The starting design was an 80-residue minibinder that laid two helices against an acyl-CoA thioesterase from Pseudonocardiaceae.

Target sequence: MTQMQDPARVRIRRRVEWAQTDAAGHHHWTAVLHWAEQAETVLHERLGIADVTFGREPRVNATVDFTERLYFREAVDVDFAVEHVGTTSARYAFTVTRDGVTAARGTLSTVLVDPGTGRPSPWPEELRTALTAGGEQEPG

Starting binder sequence: SLEGMTPKEKKRYLRIQAQFDKKLAEFNRKSKENKVFAQMIDESDADTTPEDNKVLKRFLENAARMEELFQEMKELFAMM

Modelled complex:
Amino acid sequence: MTQMQDPARVRIRRRVEWAQTDAAGHHHWTAVLHWAEQAETVLHERLGIADVTFGREPRVNATVDFTERLYFREAVDVDFAVEHVGTTSARYAFTVTRDGVTAARGTLSTVLVDPGTGRPSPWPEELRTALTAGGEQEPG
Amino acid sequence: SLEGMTPKEKKRYLRIQAQFDKKLAEFNRKSKENKVFAQMIDESDADTTPEDNKVLKRFLENAARMEELFQEMKELFAMM
Repeated sequence: MTQMQDPARVRIRRRVEWAQTDAAGHHHWTAVLHWAEQAETVLHERLGIADVTFGREPRVNATVDFTERLYFREAVDVDFAVEHVGTTSARYAFTVTRDGVTAARGTLSTVLVDPGTGRPSPWPEELRTALTAGGEQEPG
Repeated sequence: SLEGMTPKEKKRYLRIQAQFDKKLAEFNRKSKENKVFAQMIDESDADTTPEDNKVLKRFLENAARMEELFQEMKELFAMM
């Protein structure tokens, strides 16, 4: 039940927008994390679990490591995959590539919370199965 | 990078960048703590102990602070 048979994953394609670069032309990790959050949204929609998870999954850990600079109008692929599902938590790994070359990578962790109490709550079995066995989802 | 900026513009940019980097460092520290706290919460029994209450409190405080830092960093980035 906790074993990952076919971790849910999705690819989204994005482009570096002007608003995601500073006056010196640097793309920053806040934009990369924003892309990771968009990928999570697409994944949950594809898995059919978004009605349960939206608004109930505060972000509790995030890492971003850069290996290449990205510039305005460059297109990237964001590969976003479930890496671990705990009792109340989920961890996702993501990779941002430009033309097959990794530009950034990181992790995003969330906790499912009860909307009435704000306390962590266990993943319902159906949602756990979607995350651990959902496999590759249609790109976004 | 900083090419094409006046000396005044470069000084402002670097000051805002320093503020951003300070907030990012705090964000990363909270994030590392919460990775551990999330694991502890996942391993807890259904019953809440006094120690579990302390971990949960710190976890939620860190998550709230991280969200504040993220919004502040977005604002600082928009100023650069």

The binder's Phe20, Phe27 and Phe70 gathered around the target helix bearing Trp29 and Thr30. Its Ser31 and Phe59 met the target strand running from Val60 to Ala62, while its Asp42 hydrogen-bonded to target Thr87, Thr88 and Ser89. Every structure and outcome described here was computed, and none was measured.

The first mutant, F77V, was predicted to associate with the target more readily than the starting design. Binder Phe77 had rested against target Gln20, whereas valine settled among target His26, His27 and Thr30, a site that apparently suited a compact nonpolar group. This mutant became the parent, the design on which further mutations were made.

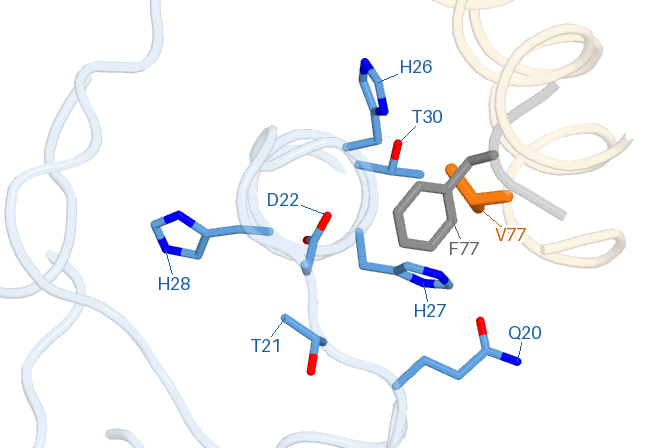
F77V near target Gln20, His26, His27 and Thr30, with the old side chain gray, the new one orange and target residues blue. Here and below, any dashes link polar atoms that lie close in one sampled model; a bond that most other predictions lack is treated as absent in the text.

F27L seemed to leave predicted affinity far lower, and the parent was retained. The ring of binder Phe27 had lain against target Trp29 and Ala62, but leucine made no lasting contact, probably lacking the reach to span them.

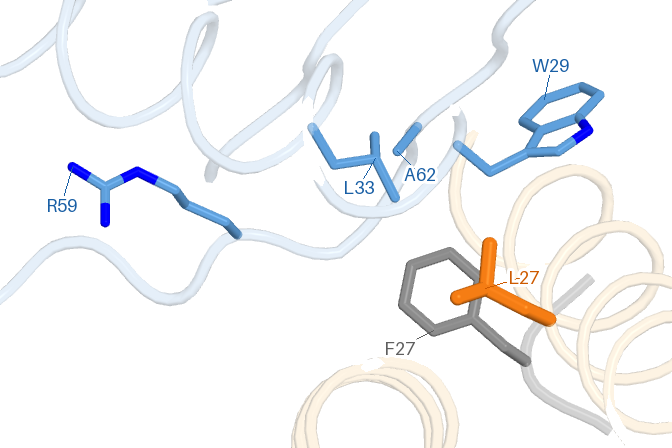
F27L beside target Trp29, Leu33, Arg59 and Ala62.

The Q17S mutant was expected to gain affinity and became the parent. Gln17, in the binder's first helix, had pressed against target His26, which serine only grazed. A shorter side chain may have eased crowding, although the contacts alone did not explain the gain.

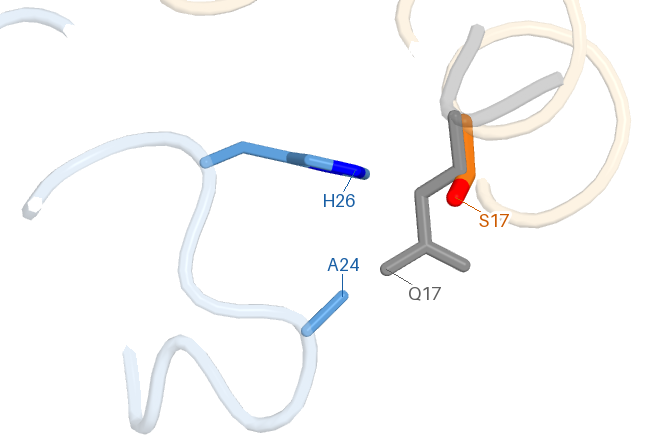
Q17S beside target Ala24 and His26.

Together, F20R, D42A and F59Y rendered the binder less potent in the prediction and were discarded. The binder shifted on the target, with Arg20 losing target His26 and Tyr59 losing target Val111. Ala42 gave up the hydrogen bonds to target Thr87, Thr88 and Ser89. Removing the carboxylate was plausibly costly, but its effect could not be separated from the others.

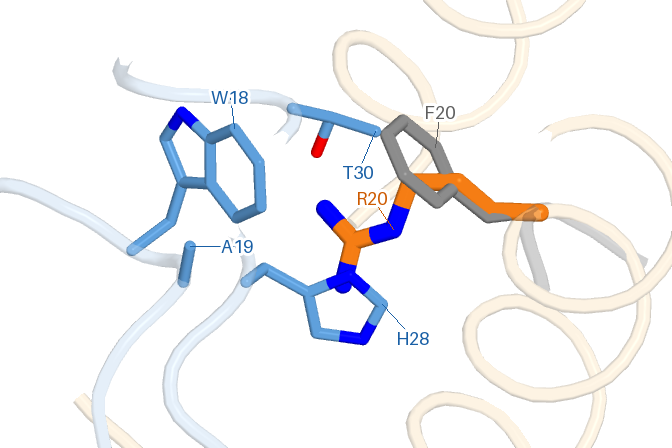
F20R near target Trp18, Ala19, His28 and Thr30, with the parent overlaid on the mutant's pose.

The sequence containing F27M was modelled as binding far more loosely than the parent and was set aside. Methionine reached target Trp29 but not Ala62, and binder Ser31 and Asn34 lost hydrogen bonds to the target strand. The rigid ring may therefore have helped to hold the first helix in register.

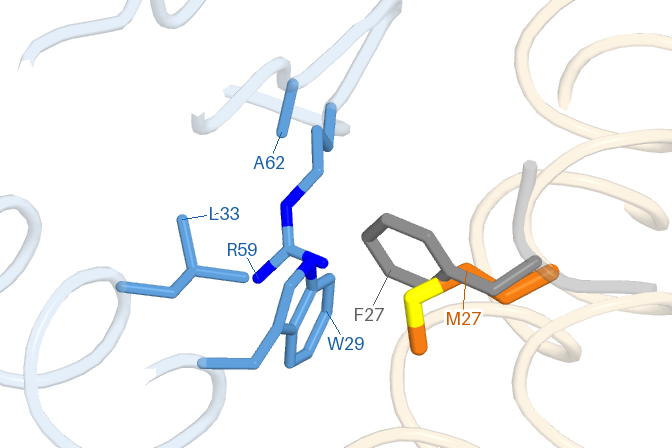
F27M beside target Trp29, Leu33, Arg59 and Ala62.

The L56F mutant was predicted to associate about as readily as the parent, which stayed in place. In the binder's second helix, leucine and phenylalanine both lay against target Arg119 and Pro120, so the extra bulk found no new partner.

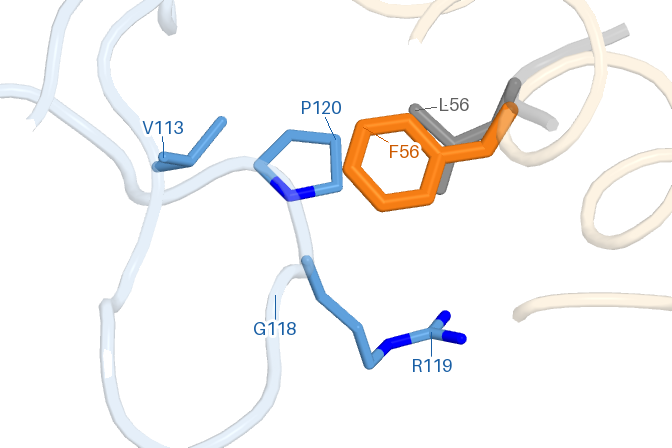
L56F near target Val113, Gly118, Arg119 and Pro120.

Combining K35L, N53W and K74S appeared to leave computed affinity about where it was, and none was kept. Glancing contacts became firmer, with Leu35 against target Asn61, Trp53 against target Arg119 and Ser74 hydrogen-bonded to target His34. These additions may have been minor or offset by other costs.

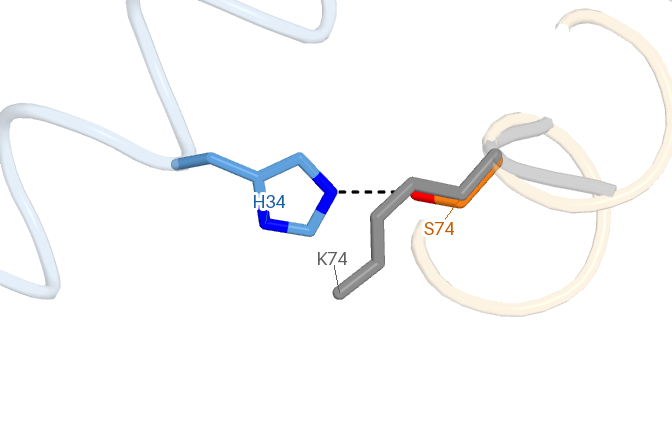
K74S beside target His34.

The A63V mutant was expected to keep roughly the parent's affinity and was not adopted. Its side chain exchanged target Val60 for Pro58. Elsewhere, binder Glu67 gained a salt bridge to target Arg59 while binder Asn34 lost its hydrogen bond to the strand, suggesting an even trade.

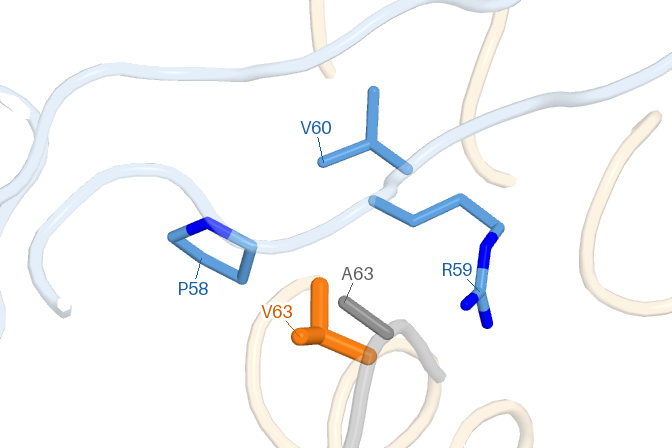
A63V near target Pro58, Arg59 and Val60.

F27I, N53S and L60F together were predicted to render the binder far less potent, so the parent stood. Phe60 gained packing against target Val113 and Pro120, but Ser53 lost touch with target Arg119, and Ile27 only brushed target Trp29. Given the earlier single mutants, loss of the Phe27 ring was the likeliest cause.

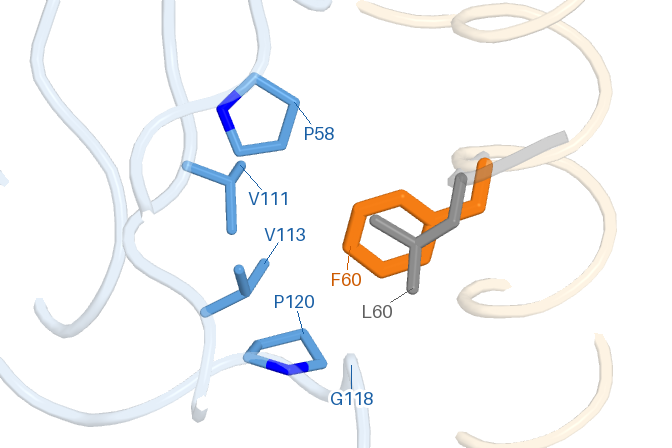
L60F near target Pro58, Val111, Val113 and Pro120.

The sequence containing V77A bound more loosely in the model and was dropped. Alanine made a backbone hydrogen bond to target His27 but surrendered valine's packing against target His26, His27 and Thr30. With phenylalanine also less favorable, this position seemed to prefer an intermediate size.

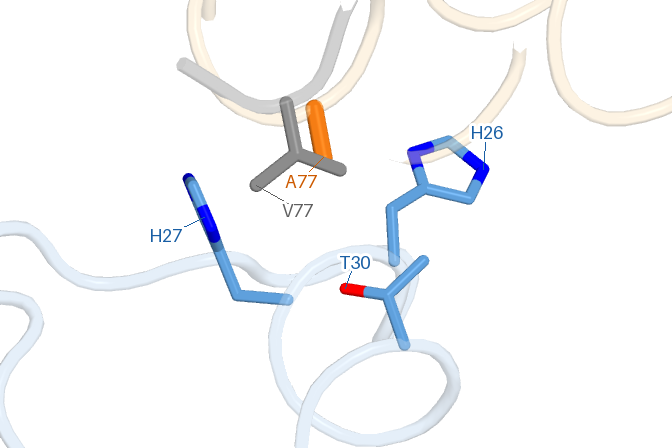
V77A beside target His26, His27 and Thr30.

The F20I mutant was predicted to associate less readily than the parent and was not kept. Binder Phe20 had covered target His26 and Thr30, whereas isoleucine reached only the histidine, with which binder Met80 also lost contact. The broad ring probably covered this surface better than a branched chain.

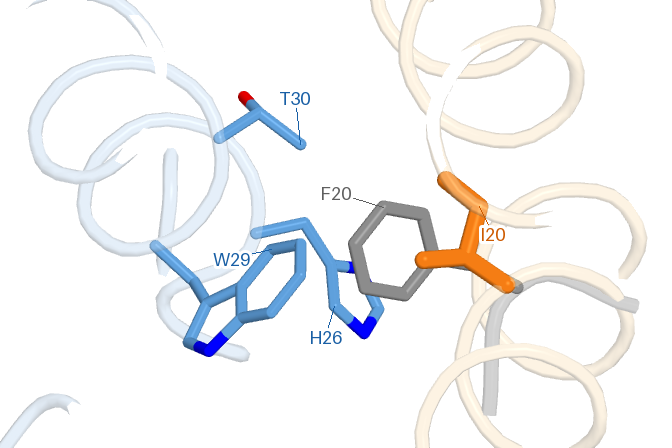
F20I beside target His26, Trp29 and Thr30.

F59L appeared to leave predicted affinity higher and was carried forward. Leucine, in the binder's second helix, touched target Val60 and Val111 just as phenylalanine had. An aliphatic group may have fitted these valines more comfortably, but the unchanged partners offered no clear explanation.

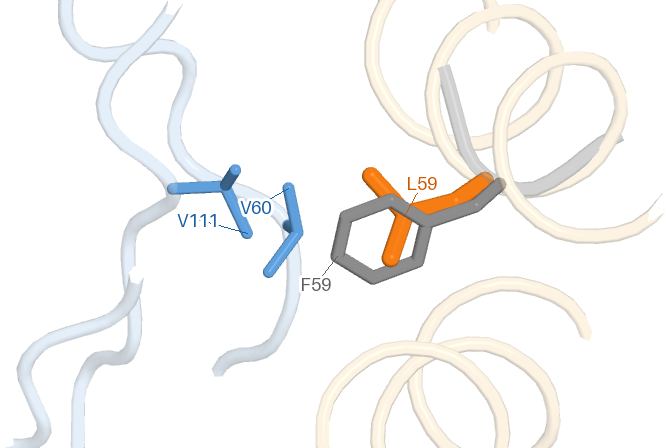
F59L beside target Val60 and Val111.

The S31L mutant was expected to lose a great deal of affinity and was rejected. Binder Ser31 had hydrogen-bonded to target Asn61 and the backbone of Ala62, and leucine could only lean against them. Binder Phe27, Asn34 and Ile41 also lost contacts, as though the larger group had wedged the first helix away.

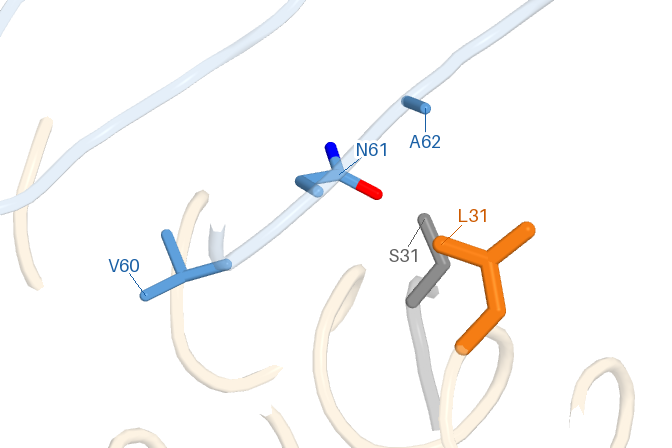
S31L against target Val60, Asn61 and Ala62.

D45G, D52M and L56A together rendered the binder more potent in the prediction, and all three entered the parent. Gly45, in the binder's connecting loop, now brushed target Thr87, and Met52 brushed target Arg119. Ala56 kept target Pro120 but released Arg119. Binder Asp42 and Ala46 gained packing against target Thr87 and Pro122, respectively, suggesting a better-seated loop, though no single mutation could be credited.

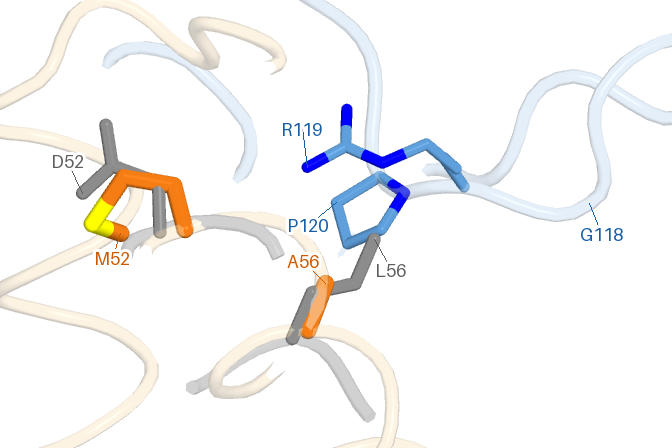
L56A and D52M near target Gly118, Arg119 and Pro120.

The sequence containing S17N, L24R and L59F was computed to bind far more loosely and was discarded. The contacts did not show why: Asn17 hydrogen-bonded to target His26, Arg24 still met target Trp29, and Phe59 added target Pro120. Restoring the less favored phenylalanine, enlarging position 17 or placing a charge in a nonpolar patch could each have contributed.

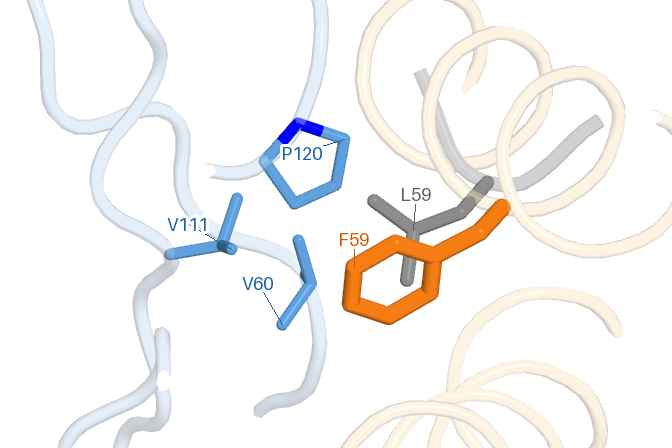
L59F near target Val60, Val111 and Pro120.

The A56D mutant was predicted to associate about as readily as the parent, so alanine stayed. Aspartate kept the contact with target Pro120 and formed a salt bridge to target Arg119, whose benefit may have been cancelled by the cost of stripping water from the charges.

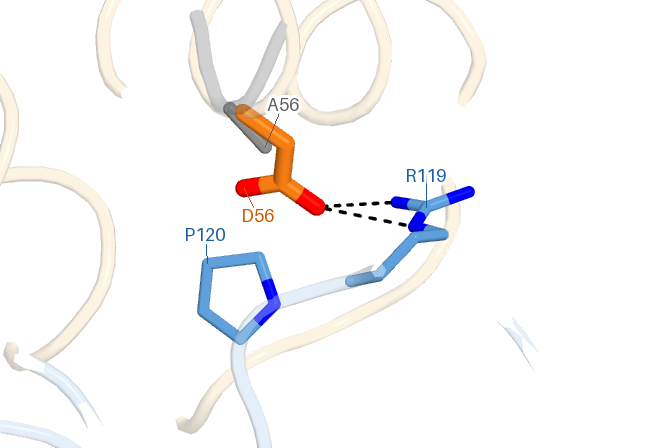
A56D beside target Arg119 and Pro120.

The best design overall carried Q17S, D45G, D52M, L56A, F59L and F77V. It was predicted to bind far better than the starting design, and its interface was modelled with confidence.

Final binder sequence: SLEGMTPKEKKRYLRISAQFDKKLAEFNRKSKENKVFAQMIDESGADTTPEMNKVAKRLLENAARMEELFQEMKELVAMM

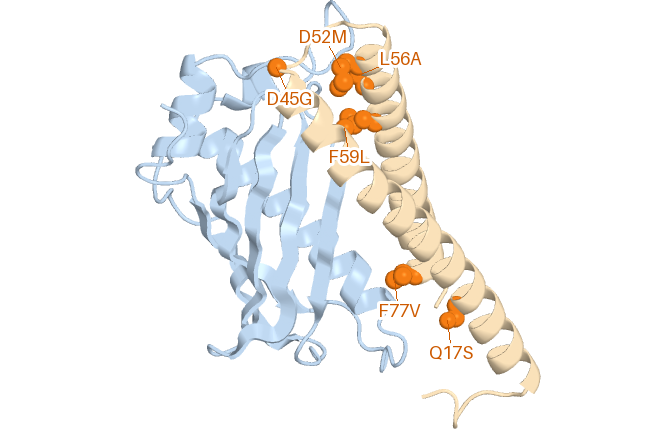
The final complex, with the target pale blue, the binder pale orange and side chains that differ from the start as orange spheres.

For this target, the predictions favored phenylalanine at binder position 27, spanning target Trp29 and Ala62, and at position 20, covering target His26 and Thr30. They favored a small hydrogen-bonding serine at position 31 against the target strand. Binder Asp42 appeared to anchor the target's Thr87 to Ser89 segment, although it was never changed alone. Moderate nonpolar side chains suited the second helix, with Leu59 on target Val60 and Val111, and Val77 beside target His26 and His27. Serine was preferred to glutamine at binder position 17, and Gly45, Met52 and Ala56 were favored as a set.

The predictions argued against replacing the rings at binder positions 20 and 27 with aliphatic chains, putting nonpolar bulk at 31, or making 77 very large or very small. Extra bulk or a salt bridge directed at target Arg119 brought no clear predicted benefit.